# Editing a minibinder against a polyketide cyclase

The target is a polyketide cyclase from Micrococcaceae. Its binding site combines nonpolar and aromatic side chains on strands and loops with a helix bearing both charged residues and glycines.

Target sequence: MSSTPITHASFTLERKLDAPVSRVWAAFSDYGNKKKWFHGPDEWTQGESSLDFREGGTETDTGGPEGGFVSTMKSVYHDIVENERMVYTYEMYLNGERMSVSLSTIELESDGDSTRLTLTEQGAYFTAEDHVEGRKEGTEGLLDALKAFVEGN

Starting binder, 63 residues: SVLEVVAKHQLLILEFLPPEIMERIVAELEEQGVTSEQDKKLLASFRKTAARLRREKDAAARR

The two are predicted to dock like this:
């Protein structure tokens, strides 16, 4: 058998958030806030979840549909400048098999009482499939959830 | 299988919030067909969750 093929992809997403930078930052840096918007469907079982938001800190999030597959995200934070940026890597596991390794950067720029968020990500996906667009699309959905959360919706 | 379809799309469990994503997964599973009883139960569950997420998104768009 040949080795597992690898597909590479990158994307950049932007959002204008009608909330001050400090509120947007707290949505990532405070576990109580993050778990309110950063989750899967309510019907799915939530497993291990933790956040140690600091340089060298880790984040874990595990879950899946009841009676089905289990997905795990494991992150390590490498660079954090309060209210300005965070740089982290994360691995995604599905039933214990590593599916991808990604590098993600989130940058915040204050614009009065609003925030411009830019997310830039590069990933290595252990697949020959050209369906890796799902990661970008799902990330757009997570950013929409973030927007709703920080704007009070 | 459900696992194979989900793995193919490189999705995190956190990325199933948009109804469009789960609707796409459901459609692919229905086209491919599922055979195990576990996958049949998962597909039925996915259809219900997708419908709920769609109703919630449509309601939010009207506000």

All structures and outcomes here are computed, not measured in an experiment. Edits are always to the binder, and each mutant is made from and compared with the running best.

## 1. I13->P/L14->A

Does this mutant enhance binding to the target?

Prediction: Yes, it does, and becomes the running best. At the start of the binder's second helix, P13 keeps target G63 and S71 and trades W44 for T62. A14 keeps target F38 and H39 but releases D61. The backbone of binder L11 gains a hydrogen bond to target S71. Proline suits a helix start, and these compact residues may seat the preceding loop better.

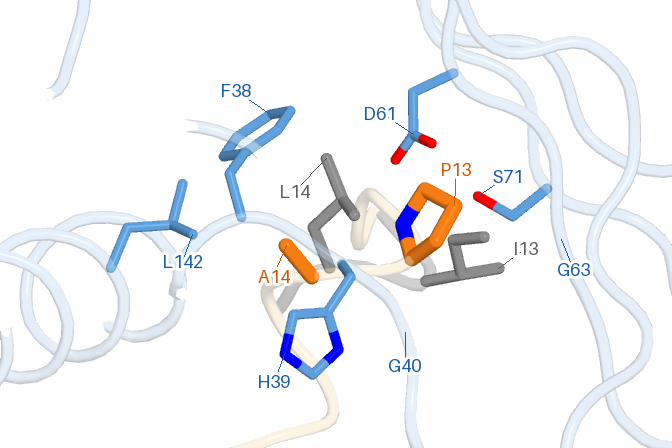
I13->P/L14->A near target F38, H39, G63 and S71, with old side chains gray, new ones orange and target residues blue. Dashes in these pictures mark polar contacts in a single prediction; the discussion ignores those that don't recur across predictions.

## 2. L12->I/A14->Y

How would these edits change the interaction?

Prediction: They would weaken it. Binder loop residue L12 rests against target M73, Y90 and M92, whereas isoleucine only grazes S71 and M92. Y14 leaves target F38 and H39 for G40, Q46, T62 and G63, and the loop's hydrogen bond to S71 disappears. Tyrosine may be too bulky for alanine's place.

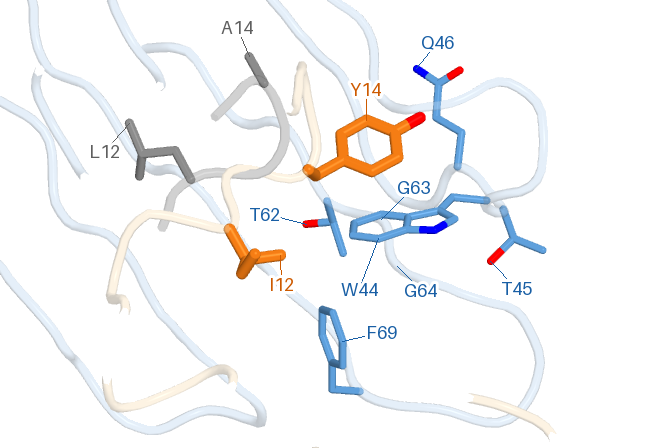
L12->I/A14->Y near target Q46, T62 and G63, with the earlier binder overlaid on the new pose.

## 3. P13->A/F16->Y

Is this mutant a gain or a loss for binding?

Prediction: Seemingly a loss. A13 hydrogen-bonds to target S71 through its backbone but gives up T62 and G63. In the second helix, F16 lies against target P41, W44 and F69; tyrosine moves to H39, G141 and A145. Its hydroxyl may suit that nonpolar patch poorly, though losing proline could also matter.

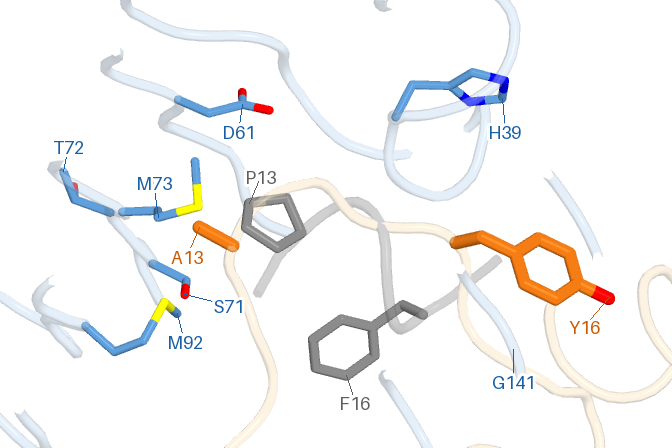
P13->A/F16->Y near target H39, S71 and G141.

## 4. E15->F/L17->F

Up, down or flat: binding after these edits?

Prediction: Down. E15 forms a salt bridge with target R135 and touches G138 and L142; phenylalanine loses all three. Position 17 leaves target H39, G40 and P41 for W44. Two added rings seem to displace the second helix.

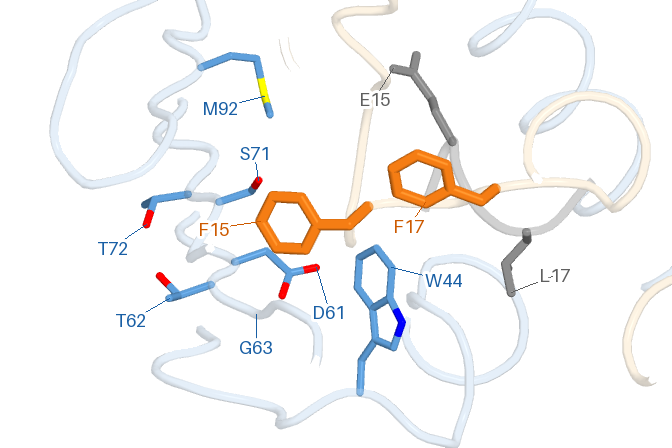
E15->F/L17->F near target W44 and D61, with the earlier binder overlaid on the new pose.

## 5. E15->V/F46->K

What verdict does this mutant earn?

Prediction: Very unfavourable; binding falls sharply. Valine, a poor helix former, replaces the partner of target R135. In the binder's fourth helix, charged lysine replaces a ring lying against target P65 and F69. The mutant cannot be placed reliably, so new contacts offer no explanation.

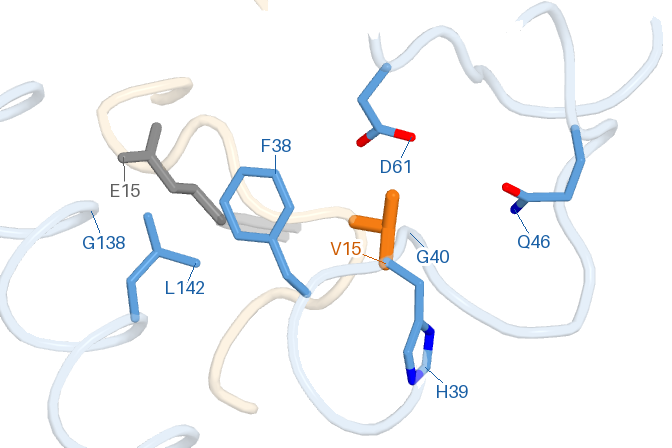
E15->V near target G138 and L142, with the mutant overlaid on the earlier design's pose.

## 6. L12->M/L17->R

Do these edits enhance binding?

Prediction: Yes, and both carry into the new running best. Flexible M12 retains target M73, Y90 and M92 and also reaches F38. R17 preserves leucine's packing on target H39, G40 and P41, adding hydrogen bonds to H39 and the W37 backbone. Either could supply the gain. Binder R52 also picks up a salt bridge to target D42.

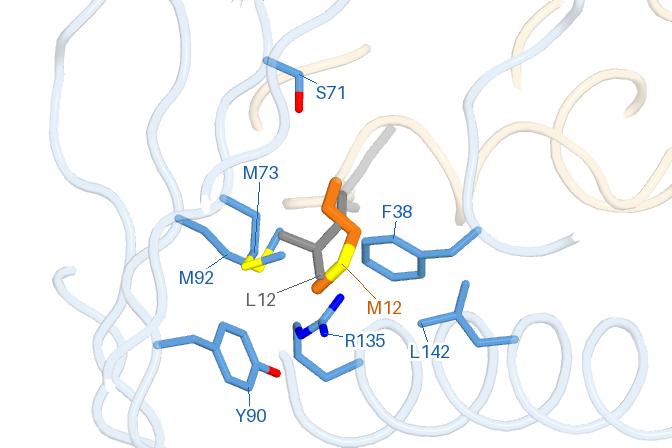
L12->M among target F38, M73, Y90 and M92.

## 7. A14->N/R24->E

How would this mutant change the interaction?

Prediction: It would weaken it. In the binder's third helix, R24 pairs with target E137; glutamate puts like charges together, a plausible cost. N14 adds contact with target L142, but binder M12 loses target F38, perhaps through crowding.

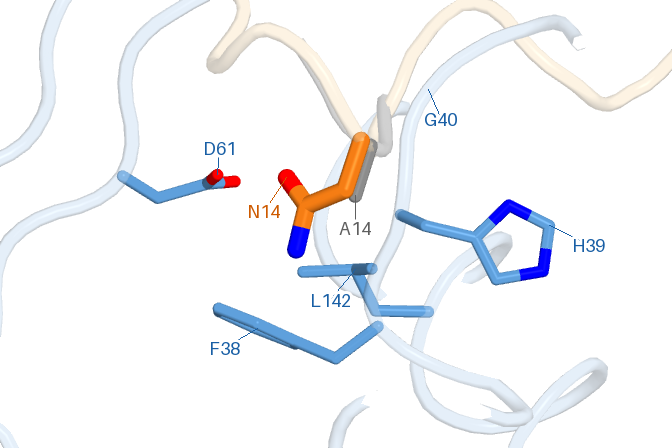
A14->N near target F38, H39 and L142.

## 8. P13->D/R52->K

Are these edits a gain or a loss for binding?

Prediction: Seemingly a large loss. The pose shifts, and neither new residue holds a lasting contact. Aspartate forfeits proline's fit against target T62, G63 and S71, possibly because charge is costly to bury there. In the fourth helix, lysine stays positive yet loses arginine's salt bridges to target D42 and E43.

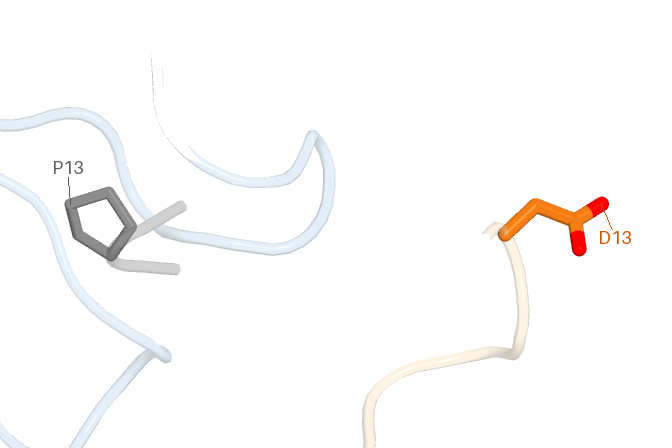
P13->D, with the earlier binder overlaid on the new pose.

## 9. R17->F/L42->A

Up, down or flat: binding in this mutant?

Prediction: Far down. F17 touches only target H39, and its ring cannot replace arginine's hydrogen bonds. In the fourth helix, alanine appears too short to reach target P65 and G68 as L42 does. Two separate patches lose contact together.

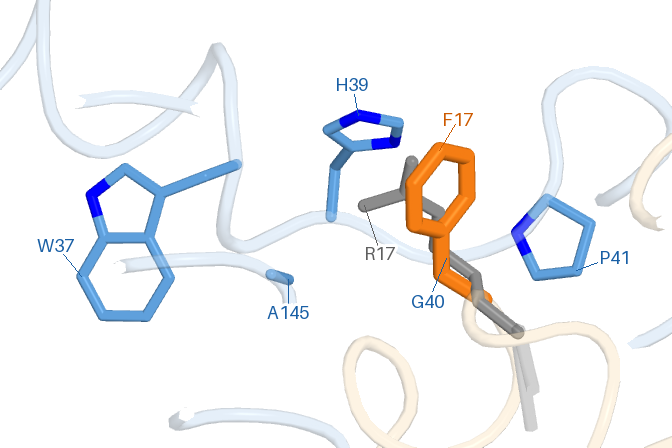
R17->F near target W37, H39 and P41.

## 10. I21->M/T49->V

What verdict do these edits earn?

Prediction: Neutral; binding is about flat, and the running best stays. M21, in the third helix, still touches target E137. V49, in the fourth, resembles threonine in shape and still meets target P41 and E43. Binder R52 loses its bridge to target D42, suggesting that pairing is dispensable.

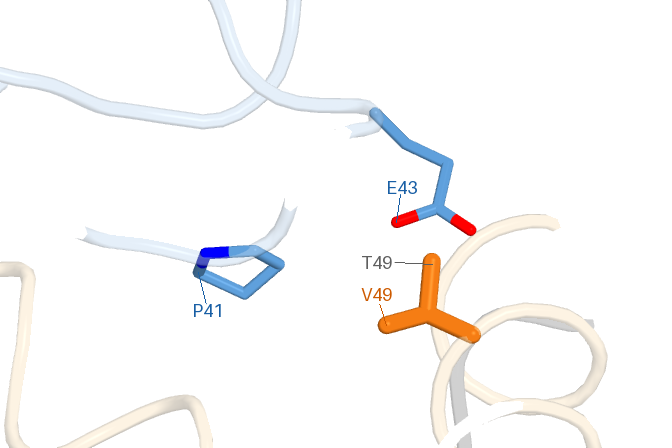
T49->V beside target P41 and E43.

## 11. A14->L/I21->L

Does this mutant enhance binding?

Prediction: No, it greatly reduces it. L21 keeps target E137, and L14 regains target D61, but binder M12 loses target F38, as it does beside N14. A larger residue 14 may compete with methionine for room, though the contacts hardly explain so steep a drop.

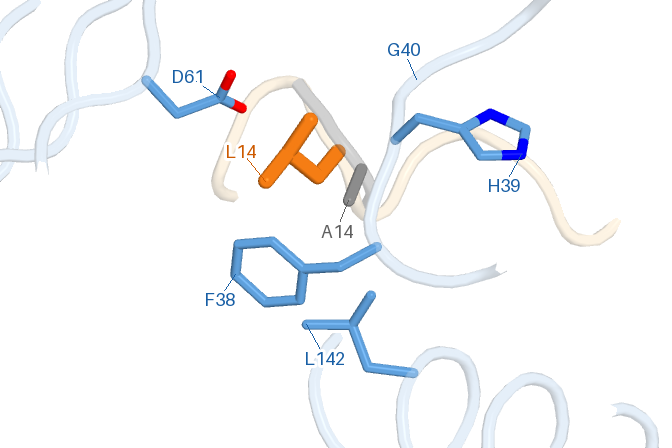
A14->L near target F38, H39 and D61.

## 12. L11->I/P18->E

How would these edits change the interaction?

Prediction: They would weaken it. Loop residue I11 retains the backbone hydrogen bond to target S71. Just after the second helix, E18 presses on target G141, which proline only brushes. Binder R52 again loses target D42, but the contacts give no clear cause.

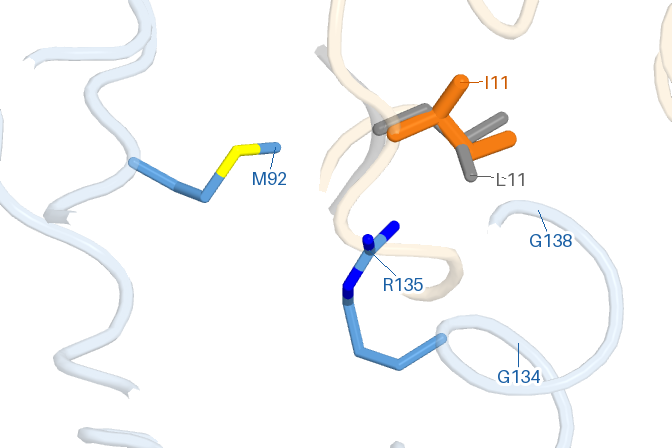
L11->I near target M92, G134 and R135.

## 13. E15->A/P18->A

Is this mutant a gain or a loss for binding?

Prediction: Seemingly a gain, so it becomes the running best. A15 surrenders the salt bridge to target R135 but keeps G138 and L142, while A18 only skims G141. In the first helix, binder L3 gains target F69, and the backbone hydrogen bond to target H131 passes from K8 to A7. Small, helix-friendly alanines may let the binder settle more snugly.

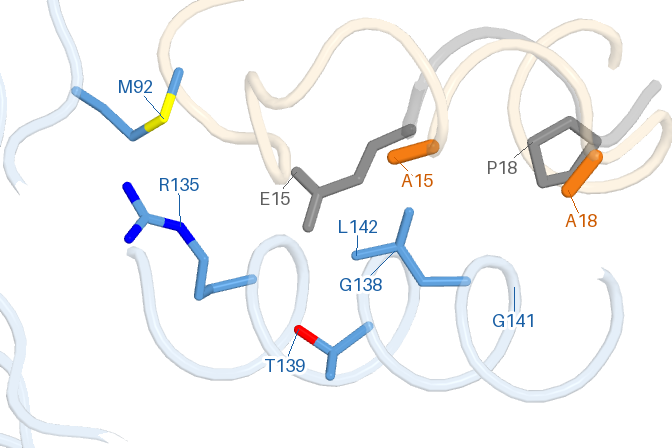
E15->A/P18->A near target R135, G138, G141 and L142.

## 14. Q10->G/L42->T

Up, down or flat: binding after these edits?

Prediction: Down. Binder loop residue Q10 now hydrogen-bonds to target Y90 and T139 and lies along R135 and G138. Glycine offers just a backbone hydrogen bond to R135. Shorter T42 keeps target P65 but loses G68. Both sites probably need more reach.

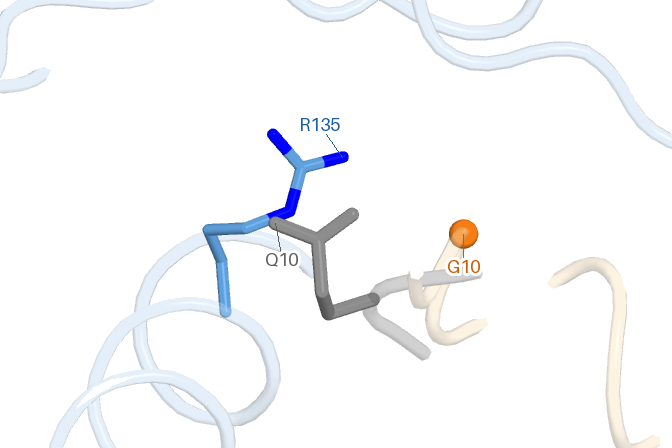
Q10->G beside target R135, with the earlier binder overlaid on the new pose.

## 15. L11->G/R52->L

What verdict does this mutant earn?

Prediction: Unfavourable; binding goes down. G11 preserves the backbone hydrogen bond to target S71 but uncovers M92, L94 and M99, a nonpolar patch that leucine covers in the running best. Uncharged L52 cannot form arginine's salt bridge with target E43. Either loss could contribute.

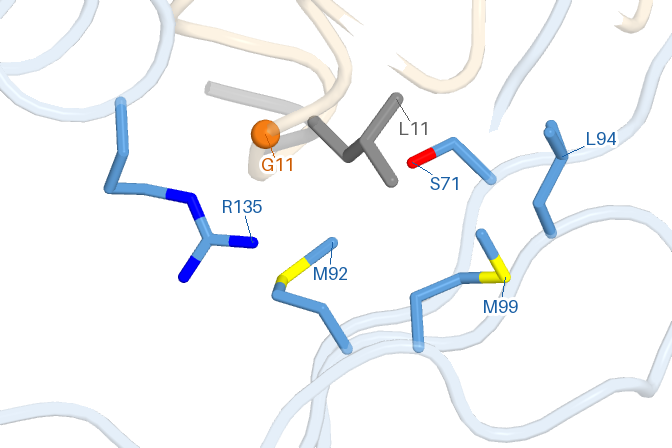
L11->G near target S71, M92, L94 and M99.

## 16. L3->A/F16->D

Do these edits enhance binding?

Prediction: No, they greatly reduce it. L3 lies on target F69 and L94, while alanine scarcely reaches L94. Aspartate abandons F16's contacts with target W44 and F69 and only grazes P41. Stripping nonpolar cover from F69 while introducing charge nearby is a likely cause.

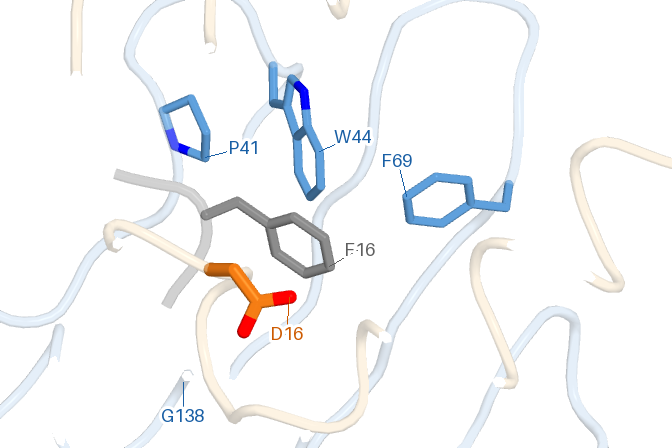
F16->D near target P41, W44 and F69.

## The overall best

Mutant 13 is the overall best, carrying L12->M/I13->P/L14->A/E15->A/L17->R/P18->A. It is predicted to bind far better than the start, with a confidently modelled interface.

Final sequence: SVLEVVAKHQLMPAAFRAPEIMERIVAELEEQGVTSEQDKKLLASFRKTAARLRREKDAAARR

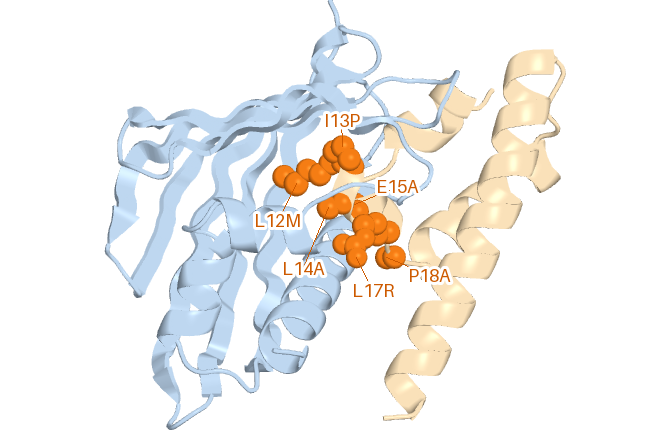
The final complex, with the target pale blue, the binder pale orange and side chains that differ from the start as orange spheres.

## What this target wants

Because the edits come in pairs, single-position preferences are inferences. The predictions favor an interface centred on binder residues 10 to 17. Glutamine at 10 reaches target Y90 and T139, leucine at 11 covers M92, L94 and M99, and methionine at 12 fits among F38, M73, Y90 and L142. Proline at 13 and alanines at 14 and 15 keep the helix compact. Phenylalanine at 16 meets target P41, W44 and F69, and arginine at 17 bonds to the W37 backbone.

Around this core, the predictions favor alanine at binder position 18, sizeable nonpolar residues at 3, 42 and 46, and arginines at 24 and 52 facing target E137 and E43. They disfavor bulk at 14 or 15, acidic residues at 13, 16 or 24, phenylalanine at 17, and glycine at 10 or 11.